# Residue swaps in a 90-residue minibinder against an archaeal [Fe-S]-binding protein

The target is an [Fe-S]-binding protein from Archaea.

Target sequence: MAKRLAILDANRCVGCQLCMLACSERLGFAGLNKSAIRVVSTGGVERGFTIIVCRACSDPPCARACPEDALRIREGGGVILIPDRCNGCGHCVEACDLGAIRLDEETQKPIVCVYCGYCADFCPHGVIALQEVGR

Starting binder sequence: QETERKFMRDLMKEIKELHIFYFENKGKISSEELESKMMERAKKLKKKYKDNEKKFKSFLRKLLEEFEEESINSYHSYHILSLLYYLLNQ

Computed backbone of the complex, before any changes:
Amino acid sequence: MAKRLAILDANRCVGCQLCMLACSERLGFAGLNKSAIRVVSTGGVERGFTIIVCRACSDPPCARACPEDALRIREGGGVILIPDRCNGCGHCVEACDLGAIRLDEETQKPIVCVYCGYCADFCPHGVIALQEVGR
Amino acid sequence: QETERKFMRDLMKEIKELHIFYFENKGKISSEELESKMMERAKKLKKKYKDNEKKFKSFLRKLLEEFEEESINSYHSYHILSLLYYLLNQ
Repeated sequence: MAKRLAILDANRCVGCQLCMLACSERLGFAGLNKSAIRVVSTGGVERGFTIIVCRACSDPPCARACPEDALRIREGGGVILIPDRCNGCGHCVEACDLGAIRLDEETQKPIVCVYCGYCADFCPHGVIALQEVGR
Repeated sequence: QETERKFMRDLMKEIKELHIFYFENKGKISSEELESKMMERAKKLKKKYKDNEKKFKSFLRKLLEEFEEESINSYHSYHILSLLYYLLNQ
């Protein structure tokens, strides 16, 4: 069945950035800026980190915002990028309420989670996991 | 290309294991003993990656640059990476 990233316990995140490196590595590499998952400091010593990743929406606003139908709705939730259709307009970036989509600086196409769970394999503290889309 | 990806993947696994070790022992042994054990593990990694030291340094530098503007005591990962980087510059 369809799976997506779940944030199990954000308080265990230590900001090591291994999840972002793993996601970028599956795309060839390019440091941290090709990652579909992001870890952001929330400021101050007591706030820790925020993890931004696609939640596989059942009615994804990013797909609705795409004028070229380049984001196909995935059965079970989320979207799949069809790169040849994308014109680089960035409407999907603005449409995602979570901020989980950014444009790749080189291609001008969205960096979209592919629901592989590779990032979770590198989390040392079980902060994230690939889980079936719940009911 | 493939060897570069394998190298990065192997380093990511090593850094993951180092984080697990640090947090499994933090608060269970003294800070001095933990630091000593972390140093011991870091030296083993330096030896293991001796022939790729330049790539290892570059990898760590990239990660540390992301932390340097936001270094706070609560960032234990920064400490772990700094220890590794320090040893590579010895």

The structures and outcomes discussed here were all computed; none was measured, so every statement about binding is a prediction.

## 1. Ile72 to Thr and Ile80 to Met

The first step changed two binder residues: Ile72, in a loop, to Thr, and Ile80, on helix 4, to Met. Together they were expected to enhance affinity, and both were carried forward. Neither isoleucine had a lasting contact with the target. Thr72 came only marginally within reach of the target's Ser41, and Met80 still touched nothing steadily. Elsewhere, the binder's Arg5 gained a hydrogen bond to the backbone of the target's Arg26, while Ile15 lost its packing on Leu18. These small changes do not clearly explain the gain.

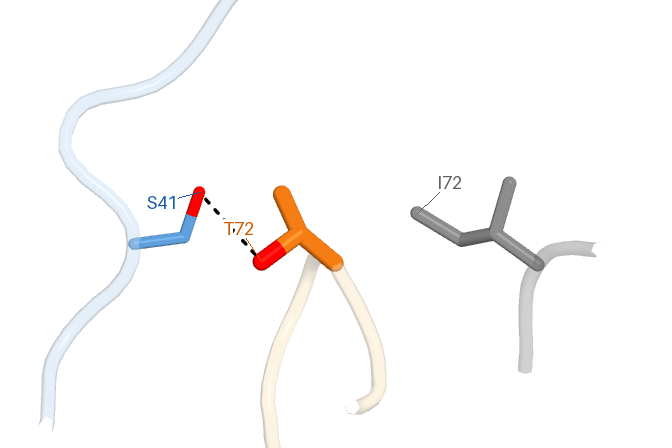
Ile72 to Thr, with the old side chain in gray, the new one in orange and the target's Ser41 in blue; the old binder is laid onto the new pose. Only one of the repeated predictions is pictured each time, with dashes for its possible hydrogen bonds; the description keeps to bonds found in a majority of the models.

## 2. Arg9 to Glu and Phe59 to His

Next, Arg9 on helix 1 became Glu and Phe59 on helix 3 became His. The pair was expected to reduce affinity, so the parent sequence stayed as it was. In the parent, Arg9 formed a salt bridge with the target's Glu25, and Phe59 packed on the target's Leu21 and Ala30. The variant's placement was too uncertain to read new contacts. A likely contributor is charge: Glu9 would put a second negative group near Glu25. The two swaps were not tested apart.

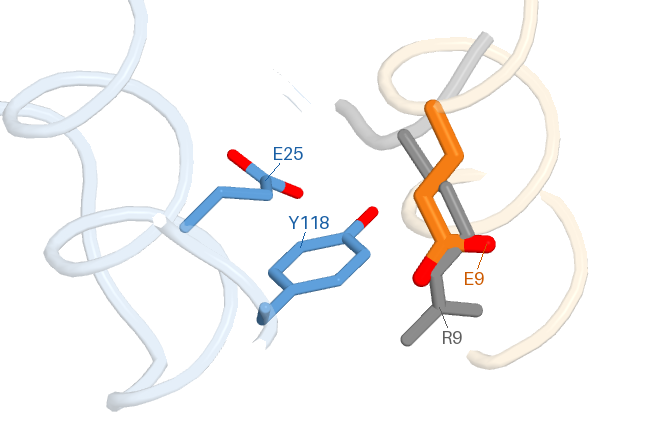
Arg9 to Glu, shown with the target's Glu25 and Tyr118.

## 3. Arg5 to Val and Ile20 to Gln

Two helix 1 residues changed here, Arg5 to Val and Ile20 to Gln. A large loss of affinity was expected, and neither swap was kept. Arg5 had paired its charge with the target's Glu25 and hydrogen-bonded to the backbone of Arg26, while Ile20 had packed on the target's Pro124. No reliable pose emerged for the variant. Valine is uncharged and cannot form a salt bridge, which probably accounts for some of the damage, though the share belonging to Gln20 is unknown.

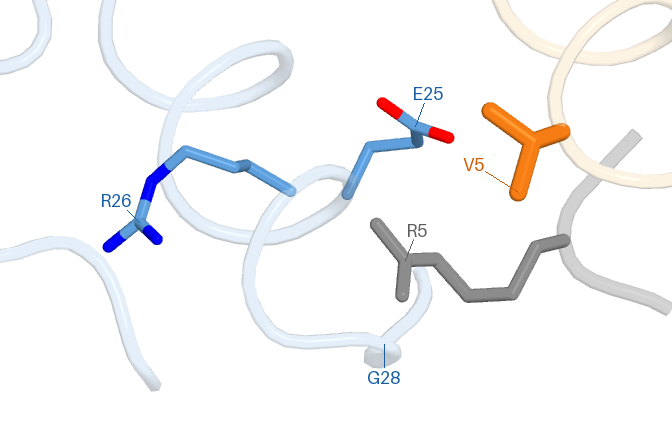
Arg5 to Val, shown with the target's Glu25, Arg26 and Gly28.

## 4. Leu63 to Ile

This step made a single swap on helix 3, Leu63 to Ile. It was expected to enhance affinity, and Ile63 entered the parent sequence. Both side chains packed on the target's Leu21, so the direct contact looks much the same before and after. Around it, the binder's Met12 gained packing on Tyr118 and Lys62 gained packing on Gly31, while Glu66 and Ser74 each lost a glycine contact. Leucine and isoleucine are equally greasy and differ only in shape, so a slightly better fit is the most that can be inferred.

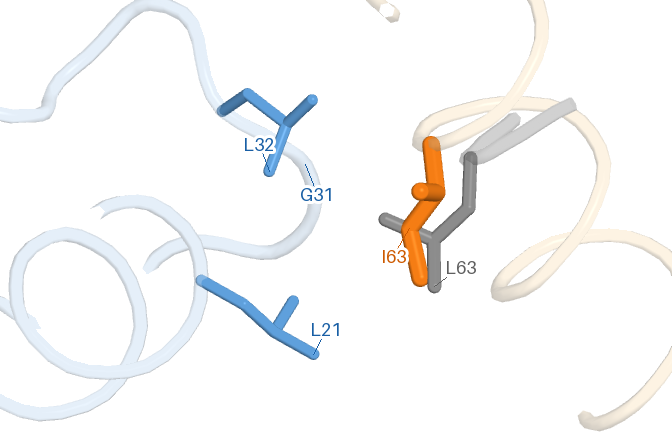
Leu63 to Ile, shown with the target's Leu21, Gly31 and Leu32.

## 5. Ile15 to Val and Glu66 to Leu

Ile15 on helix 1 was changed to Val, and Glu66 on helix 3 to Leu. Affinity was expected to fall, and the parent sequence was retained. Ile15 had made only glancing contact with the target's Leu18 and Leu21; Val15 packed on Leu18. Glu66 had hydrogen-bonded to the backbone of the target's Leu32 and Asn33, whereas Leu66 packed on Gln17 and Leu32 without any hydrogen bond. The binder also shifted on the target. The lost polar contacts may explain the result, since a leucine side chain cannot hydrogen-bond.

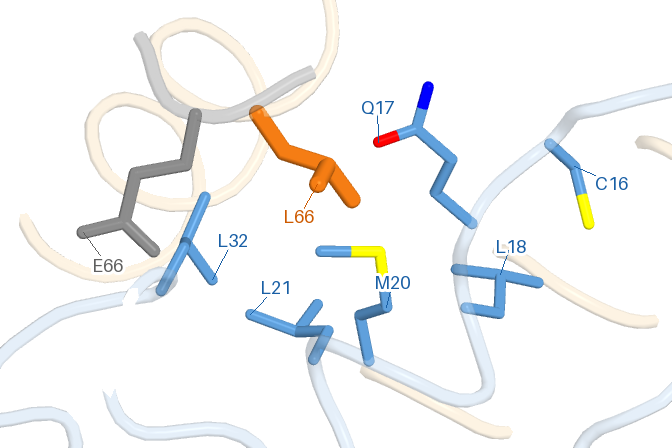
Glu66 to Leu, shown with the target's Cys16, Gln17, Leu18, Met20, Leu21 and Leu32; the old binder is laid onto the new pose.

## 6. His19 to Asn and Phe67 to Met

In this step His19, on helix 1, became Asn, and Phe67, on helix 3, became Met. The combination was expected to reduce affinity sharply and was dropped. Asn19 still packed on the target's Cys16 and Leu18 but lost the hydrogen bond that His19 had made to His125. Met67 kept Leu32 and lost Gln17. A new hydrogen bond from Ser77 to the backbone of Cys16 did not make up for this. Both new side chains lack an aromatic ring, which may matter here, but the pair cannot be separated.

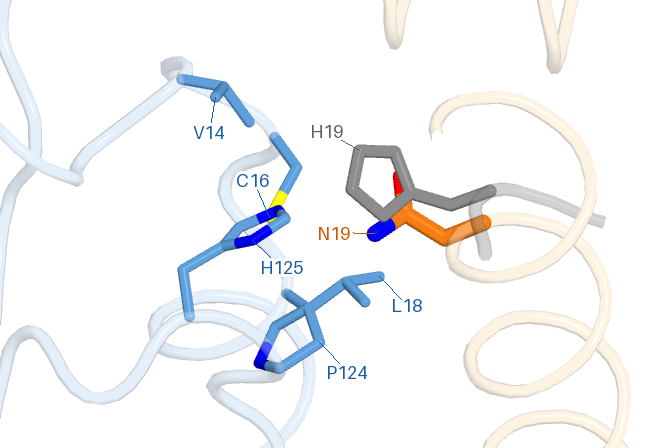
His19 to Asn, shown with the target's Val14, Cys16, Leu18, Pro124 and His125.

## 7. Arg9 to Gln and Asn73 to Phe

Arg9 was altered again, this time to Gln, along with Asn73 to Phe in a loop. The outcome was a much lower expected affinity, and the parent sequence went on unchanged. Arg9 had held its salt bridge with the target's Glu25; Asn73 had only brushed Phe49. The variant could not be placed with confidence, so its contacts are unknown. Glutamine is polar but uncharged, so losing the charge pair is one plausible cause. A large, greasy Phe73 could be another.

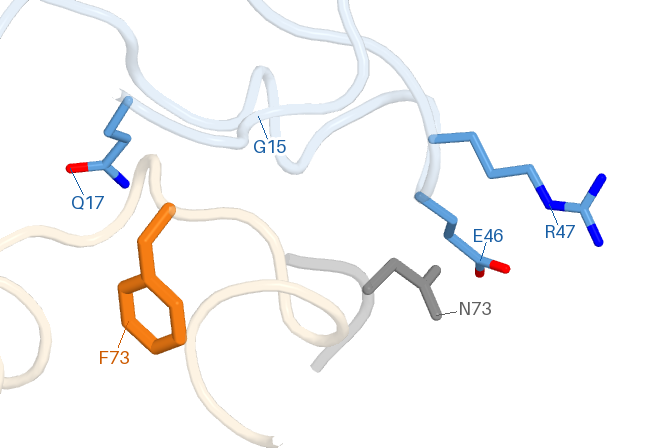
Asn73 to Phe, with the variant laid onto the earlier design's pose and the target's Gly15, Gln17, Glu46 and Arg47 shown.

## 8. Phe59 to Leu and Ser77 to Arg

Here Phe59 on helix 3 became Leu and Ser77 on helix 4 became Arg. The pair was expected to reduce affinity severely, and neither swap was kept. Arg77 in fact reached more of the target than Ser77 had, packing on Cys16 and Gln17 and hydrogen-bonding to Gln17. Leu59, however, hardly met Ala30, on which Phe59 had packed, and the binder's Arg5 lost its salt bridge with Glu25. The new contacts at position 77 evidently did not offset the losses, perhaps because leucine is smaller than phenylalanine.

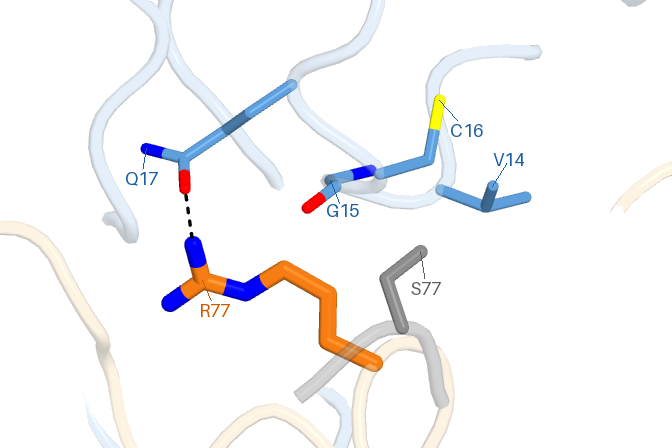
Ser77 to Arg, shown with the target's Val14, Gly15, Cys16 and Gln17.

## 9. Met8 to Ser and Glu68 to Asp

Met8 on helix 1 was swapped for Ser, and Glu68 on helix 3 for Asp. Affinity was expected to stay about the same, and the parent sequence was left alone. Met8 had packed on the target's Glu25, Phe29 and Ala30; Ser8 kept only Glu25, adding a hydrogen bond to it. At position 68, a hydrogen bond from the binder's own backbone to Gln17 disappeared. A polar contact replacing greasy packing at position 8 may have roughly balanced out.

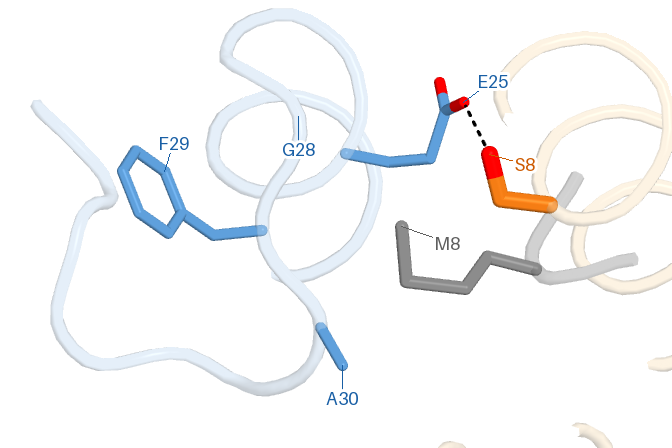
Met8 to Ser, shown with the target's Glu25, Gly28, Phe29 and Ala30.

## 10. Lys62 to Gln and Phe67 to Val

Two helix 3 residues changed together, Lys62 to Gln and Phe67 to Val. This was expected to reduce affinity, and both swaps were discarded. Gln62 still packed on the target's Ala30 but no longer on Gly31. Val67 kept Leu32 and lost Gln17, as Met67 had earlier. The pose moved, and Met12 lost its contact with Tyr118. Valine is much smaller than phenylalanine, so it probably covers less of the target.

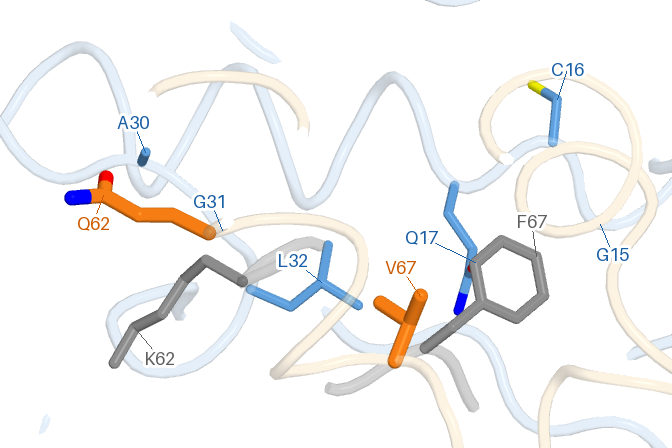
Lys62 to Gln and Phe67 to Val, shown with the target's Gly15, Cys16, Gln17, Ala30, Gly31 and Leu32.

## 11. Phe23 to Leu

Only Phe23, on helix 1, was changed here, to Leu. The expected result was a large drop in affinity, so phenylalanine stayed. Phe23 had packed on the target's Val14. With leucine there, the prediction no longer settled on a dependable pose. Because nothing else was altered, the loss belongs to this swap. Leucine is also greasy, so the missing aromatic ring is the likelier reason.

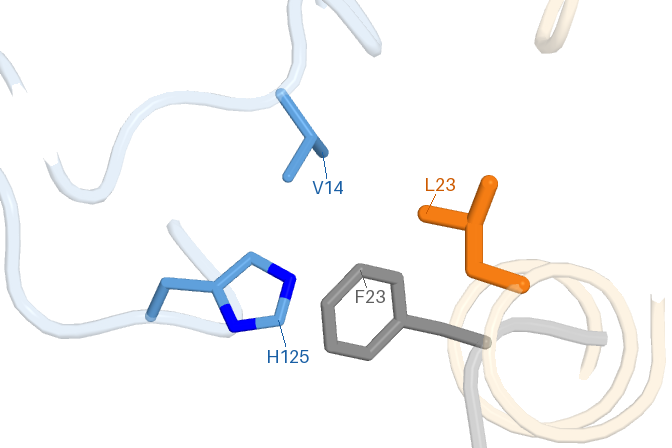
Phe23 to Leu, shown with the target's Val14 and His125.

## 12. Glu66 to Ala

Glu66 on helix 3 was tested by itself, as Ala. The swap was expected to reduce affinity and was not carried forward. Glu66 had hydrogen-bonded to the backbone of the target's Leu32 and Asn33; Ala66 kept only packing on Leu32. The pose shifted too, and the binder's Arg5 lost its salt bridge with Glu25. Alanine's side chain cannot hydrogen-bond, which fits the outcome of the earlier Leu66 variant as well.

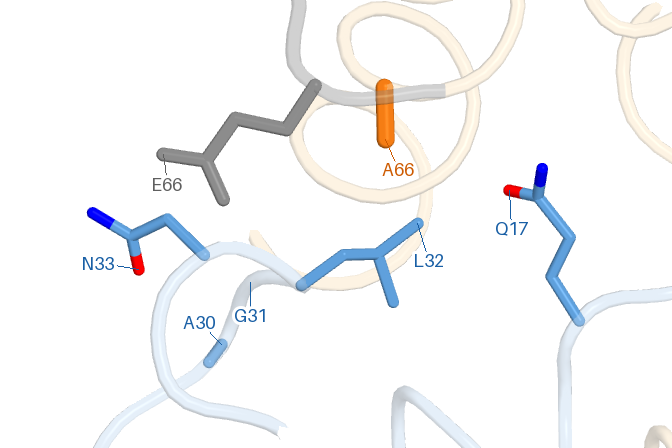
Glu66 to Ala, shown with the target's Gln17, Ala30, Gly31, Leu32 and Asn33.

## 13. Phe67 to Tyr and Ser71 to Gly

Phe67 on helix 3 became Tyr, and Ser71 in the following loop became Gly. Together they were expected to reduce affinity greatly, and the parent sequence was kept. Tyr67 hydrogen-bonded to the backbone of the target's Cys16 and still packed on Gln17, but lost Leu32. Ser71 had only grazed Ser41, and Gly71 touched nothing steadily. Met12 also lost Tyr118. The contacts at these two positions do not account for so large a fall, though glycine may have loosened the loop.

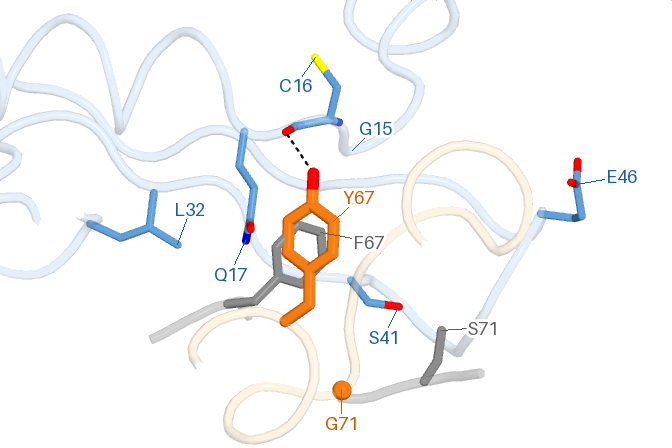
Phe67 to Tyr and Ser71 to Gly, shown with the target's Gly15, Cys16, Gln17, Leu32, Ser41 and Glu46.

## 14. Phe59 to Trp

Phe59 on helix 3 was changed alone, to Trp. It was expected to reduce affinity, and Phe59 remained. Trp59 still packed on the target's Ala30, just as phenylalanine had. The differences lay around it: Arg9 lost its packing on Glu25, Met12 on Tyr118 and Lys62 on Gly31, against gains at Lys16, Glu66 and Ser74. Tryptophan is larger than phenylalanine and may have disturbed its neighbors.

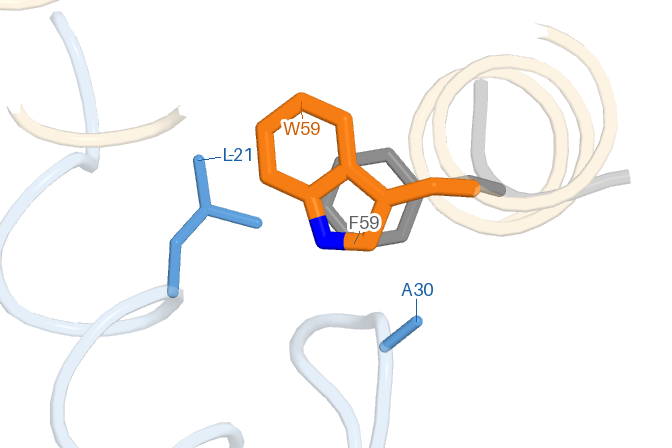
Phe59 to Trp, shown with the target's Leu21 and Ala30.

## 15. Ile63 to Val

The single swap in this step was Ile63 to Val, on helix 3. Affinity was expected to be essentially unchanged, so isoleucine was retained. Ile63 had packed on the target's Leu21; Val63 made only light contact with Leu21, Gly31 and Leu32. Ser74 gained packing on Gly15 while Glu66 lost Leu32. Valine is similar in character and only slightly smaller, which fits the lack of a clear difference.

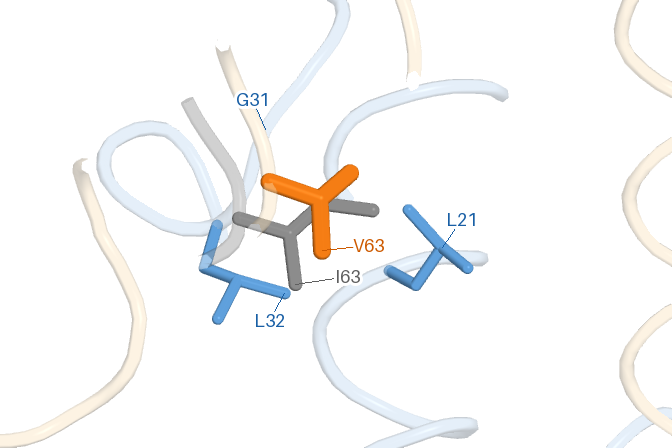
Ile63 to Val, shown with the target's Leu21, Gly31 and Leu32.

## 16. Arg5 to Glu and Ile63 to Met

Arg5 on helix 1 was swapped for Glu, and Ile63 on helix 3 for Met. The two were expected to reduce affinity heavily, and the parent sequence stood. Met63 still packed on the target's Leu21. Arg5 had been far busier, with a salt bridge to Glu25, hydrogen bonds to the backbone of Glu25 and Arg26, and packing on Gly28; Glu5 barely met Glu25. Like charges repel, so position 5 is the likelier source of the loss, though the pairing leaves that unproven.

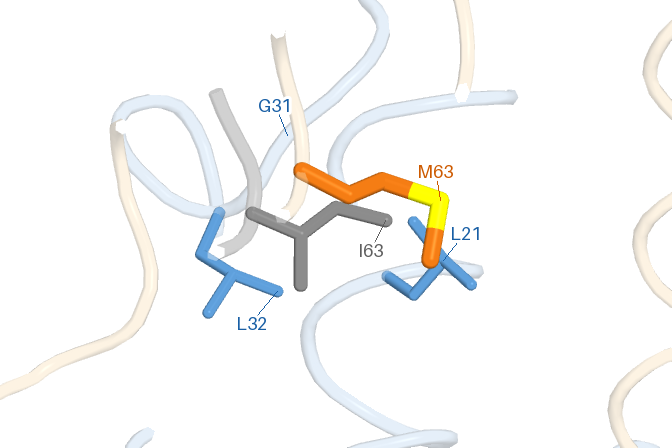
Ile63 to Met, shown with the target's Leu21, Gly31 and Leu32.

## 17. Lys16 to Glu and Phe67 to Trp

Lys16 on helix 1 became Glu, and Phe67 on helix 3 became Trp. Lower affinity was expected, and neither change was adopted. Glu16 still packed on the target's Leu18 and Phe122 but lost the hydrogen bond Lys16 had made to the backbone of Asp121. Trp67 kept Gln17 and lost Leu32. A negative side chain close to Asp121 is probably unfavorable, but Trp67 may share the blame.

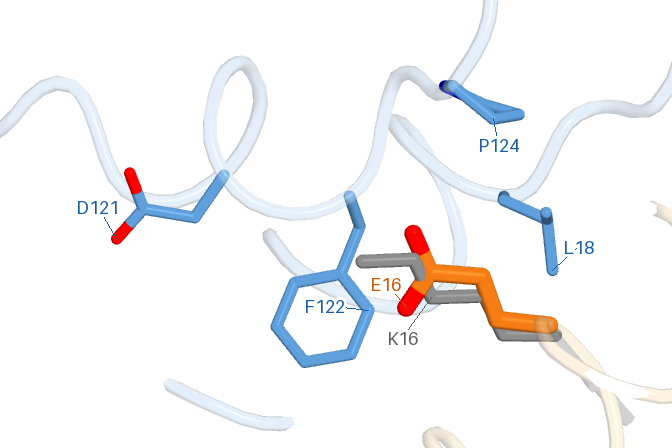
Lys16 to Glu, shown with the target's Leu18, Asp121, Phe122 and Pro124.

## 18. Glu66 to Asp and Phe67 to Tyr

Neighboring helix 3 residues changed together, Glu66 to Asp and Phe67 to Tyr. The pair was expected to enhance affinity, and both joined the parent sequence. Asp66 kept the hydrogen bonds to the backbone of the target's Leu32 and Asn33 and added packing on Gly31. Tyr67 kept Gln17 and Leu32 and gained a hydrogen bond to the backbone of Cys16. The pose shifted, at the cost of contacts from Met12, Lys62 and Glu68. Tyrosine's hydroxyl adds a polar group to an aromatic ring, which may have helped, but the credit cannot be divided.

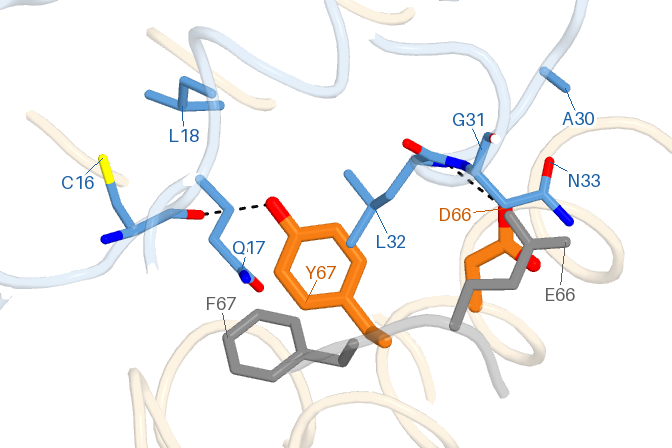
Glu66 to Asp and Phe67 to Tyr, shown with the target's Cys16, Gln17, Leu18, Ala30, Gly31, Leu32 and Asn33.

## 19. His19 to Tyr and Ser71 to Gly

His19 on helix 1 became Tyr, and Ser71 in the loop again became Gly. This pair was expected to enhance affinity, and both swaps were carried forward. Tyr19 kept packing on the target's Cys16 and Leu18 and the hydrogen bond to His125, and added packing on Pro124 and His125. Position 71 had no steady contact before or after. Arg9 lost its salt bridge with Glu25, though its backbone now hydrogen-bonded there. Tyrosine's larger ring probably covers more of this surface; what Gly71 contributed is unclear.

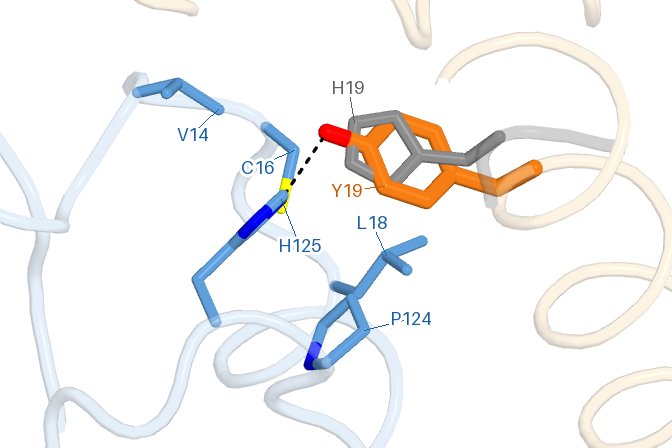
His19 to Tyr, shown with the target's Val14, Cys16, Leu18, Pro124 and His125.

## The final design and what this target wants

The sequence from the last step was the best of the run, with a predicted affinity far above that of the starting design.

Final binder sequence: QETERKFMRDLMKEIKELYIFYFENKGKISSEELESKMMERAKKLKKKYKDNEKKFKSFLRKILEDYEEEGTNSYHSYHMLSLLYYLLNQ

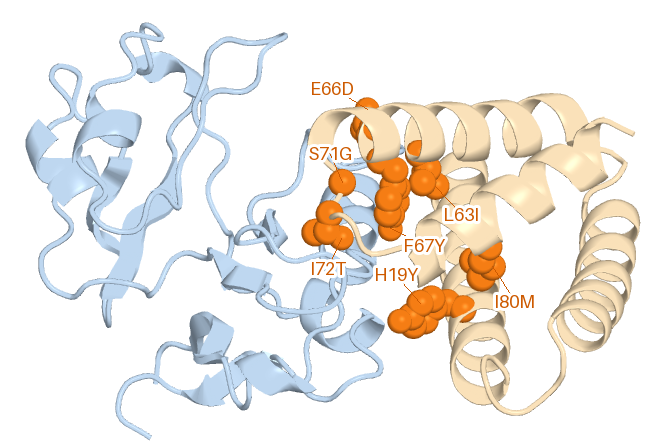
The whole final complex, with the target in pale blue, the binder in pale orange and the side chains that differ from the start as orange spheres.

The predictions favor a binder that sets aromatic and greasy side chains against the target's loops and helices, with polar groups placed to meet its exposed backbone.

On helix 1, position 23 wants phenylalanine, which packs on the target's Val14 and His125; leucine alone was costly. Position 19 seems to favor tyrosine, against Cys16, Leu18, Pro124 and His125, although it arrived with Gly71. Lys16 is best kept for the backbone of Asp121. Positive charge at positions 5 and 9 appears to suit the region around Glu25, and every uncharged or negative replacement fared worse, always alongside another swap. Even so, neither salt bridge appears in the final interface, so their importance remains uncertain. Position 8 looks more tolerant.

On helix 3, position 59 wants phenylalanine: tryptophan alone did worse, and leucine and histidine failed in company. Position 63 wants a compact, branched greasy residue against Leu21, with isoleucine favored over leucine and valine about equal to it. Position 66 needs an acid to hydrogen-bond to the backbone near Leu32; alanine alone lost ground. Tyrosine at 67 did well beside Asp66 but poorly in an earlier background with Gly71, so its value seems to depend on context.

What to avoid is negative charge facing Glu25 or Asp121, and trimming the aromatic residues. Extra contacts are no guarantee either, as Arg77 showed when paired with Leu59.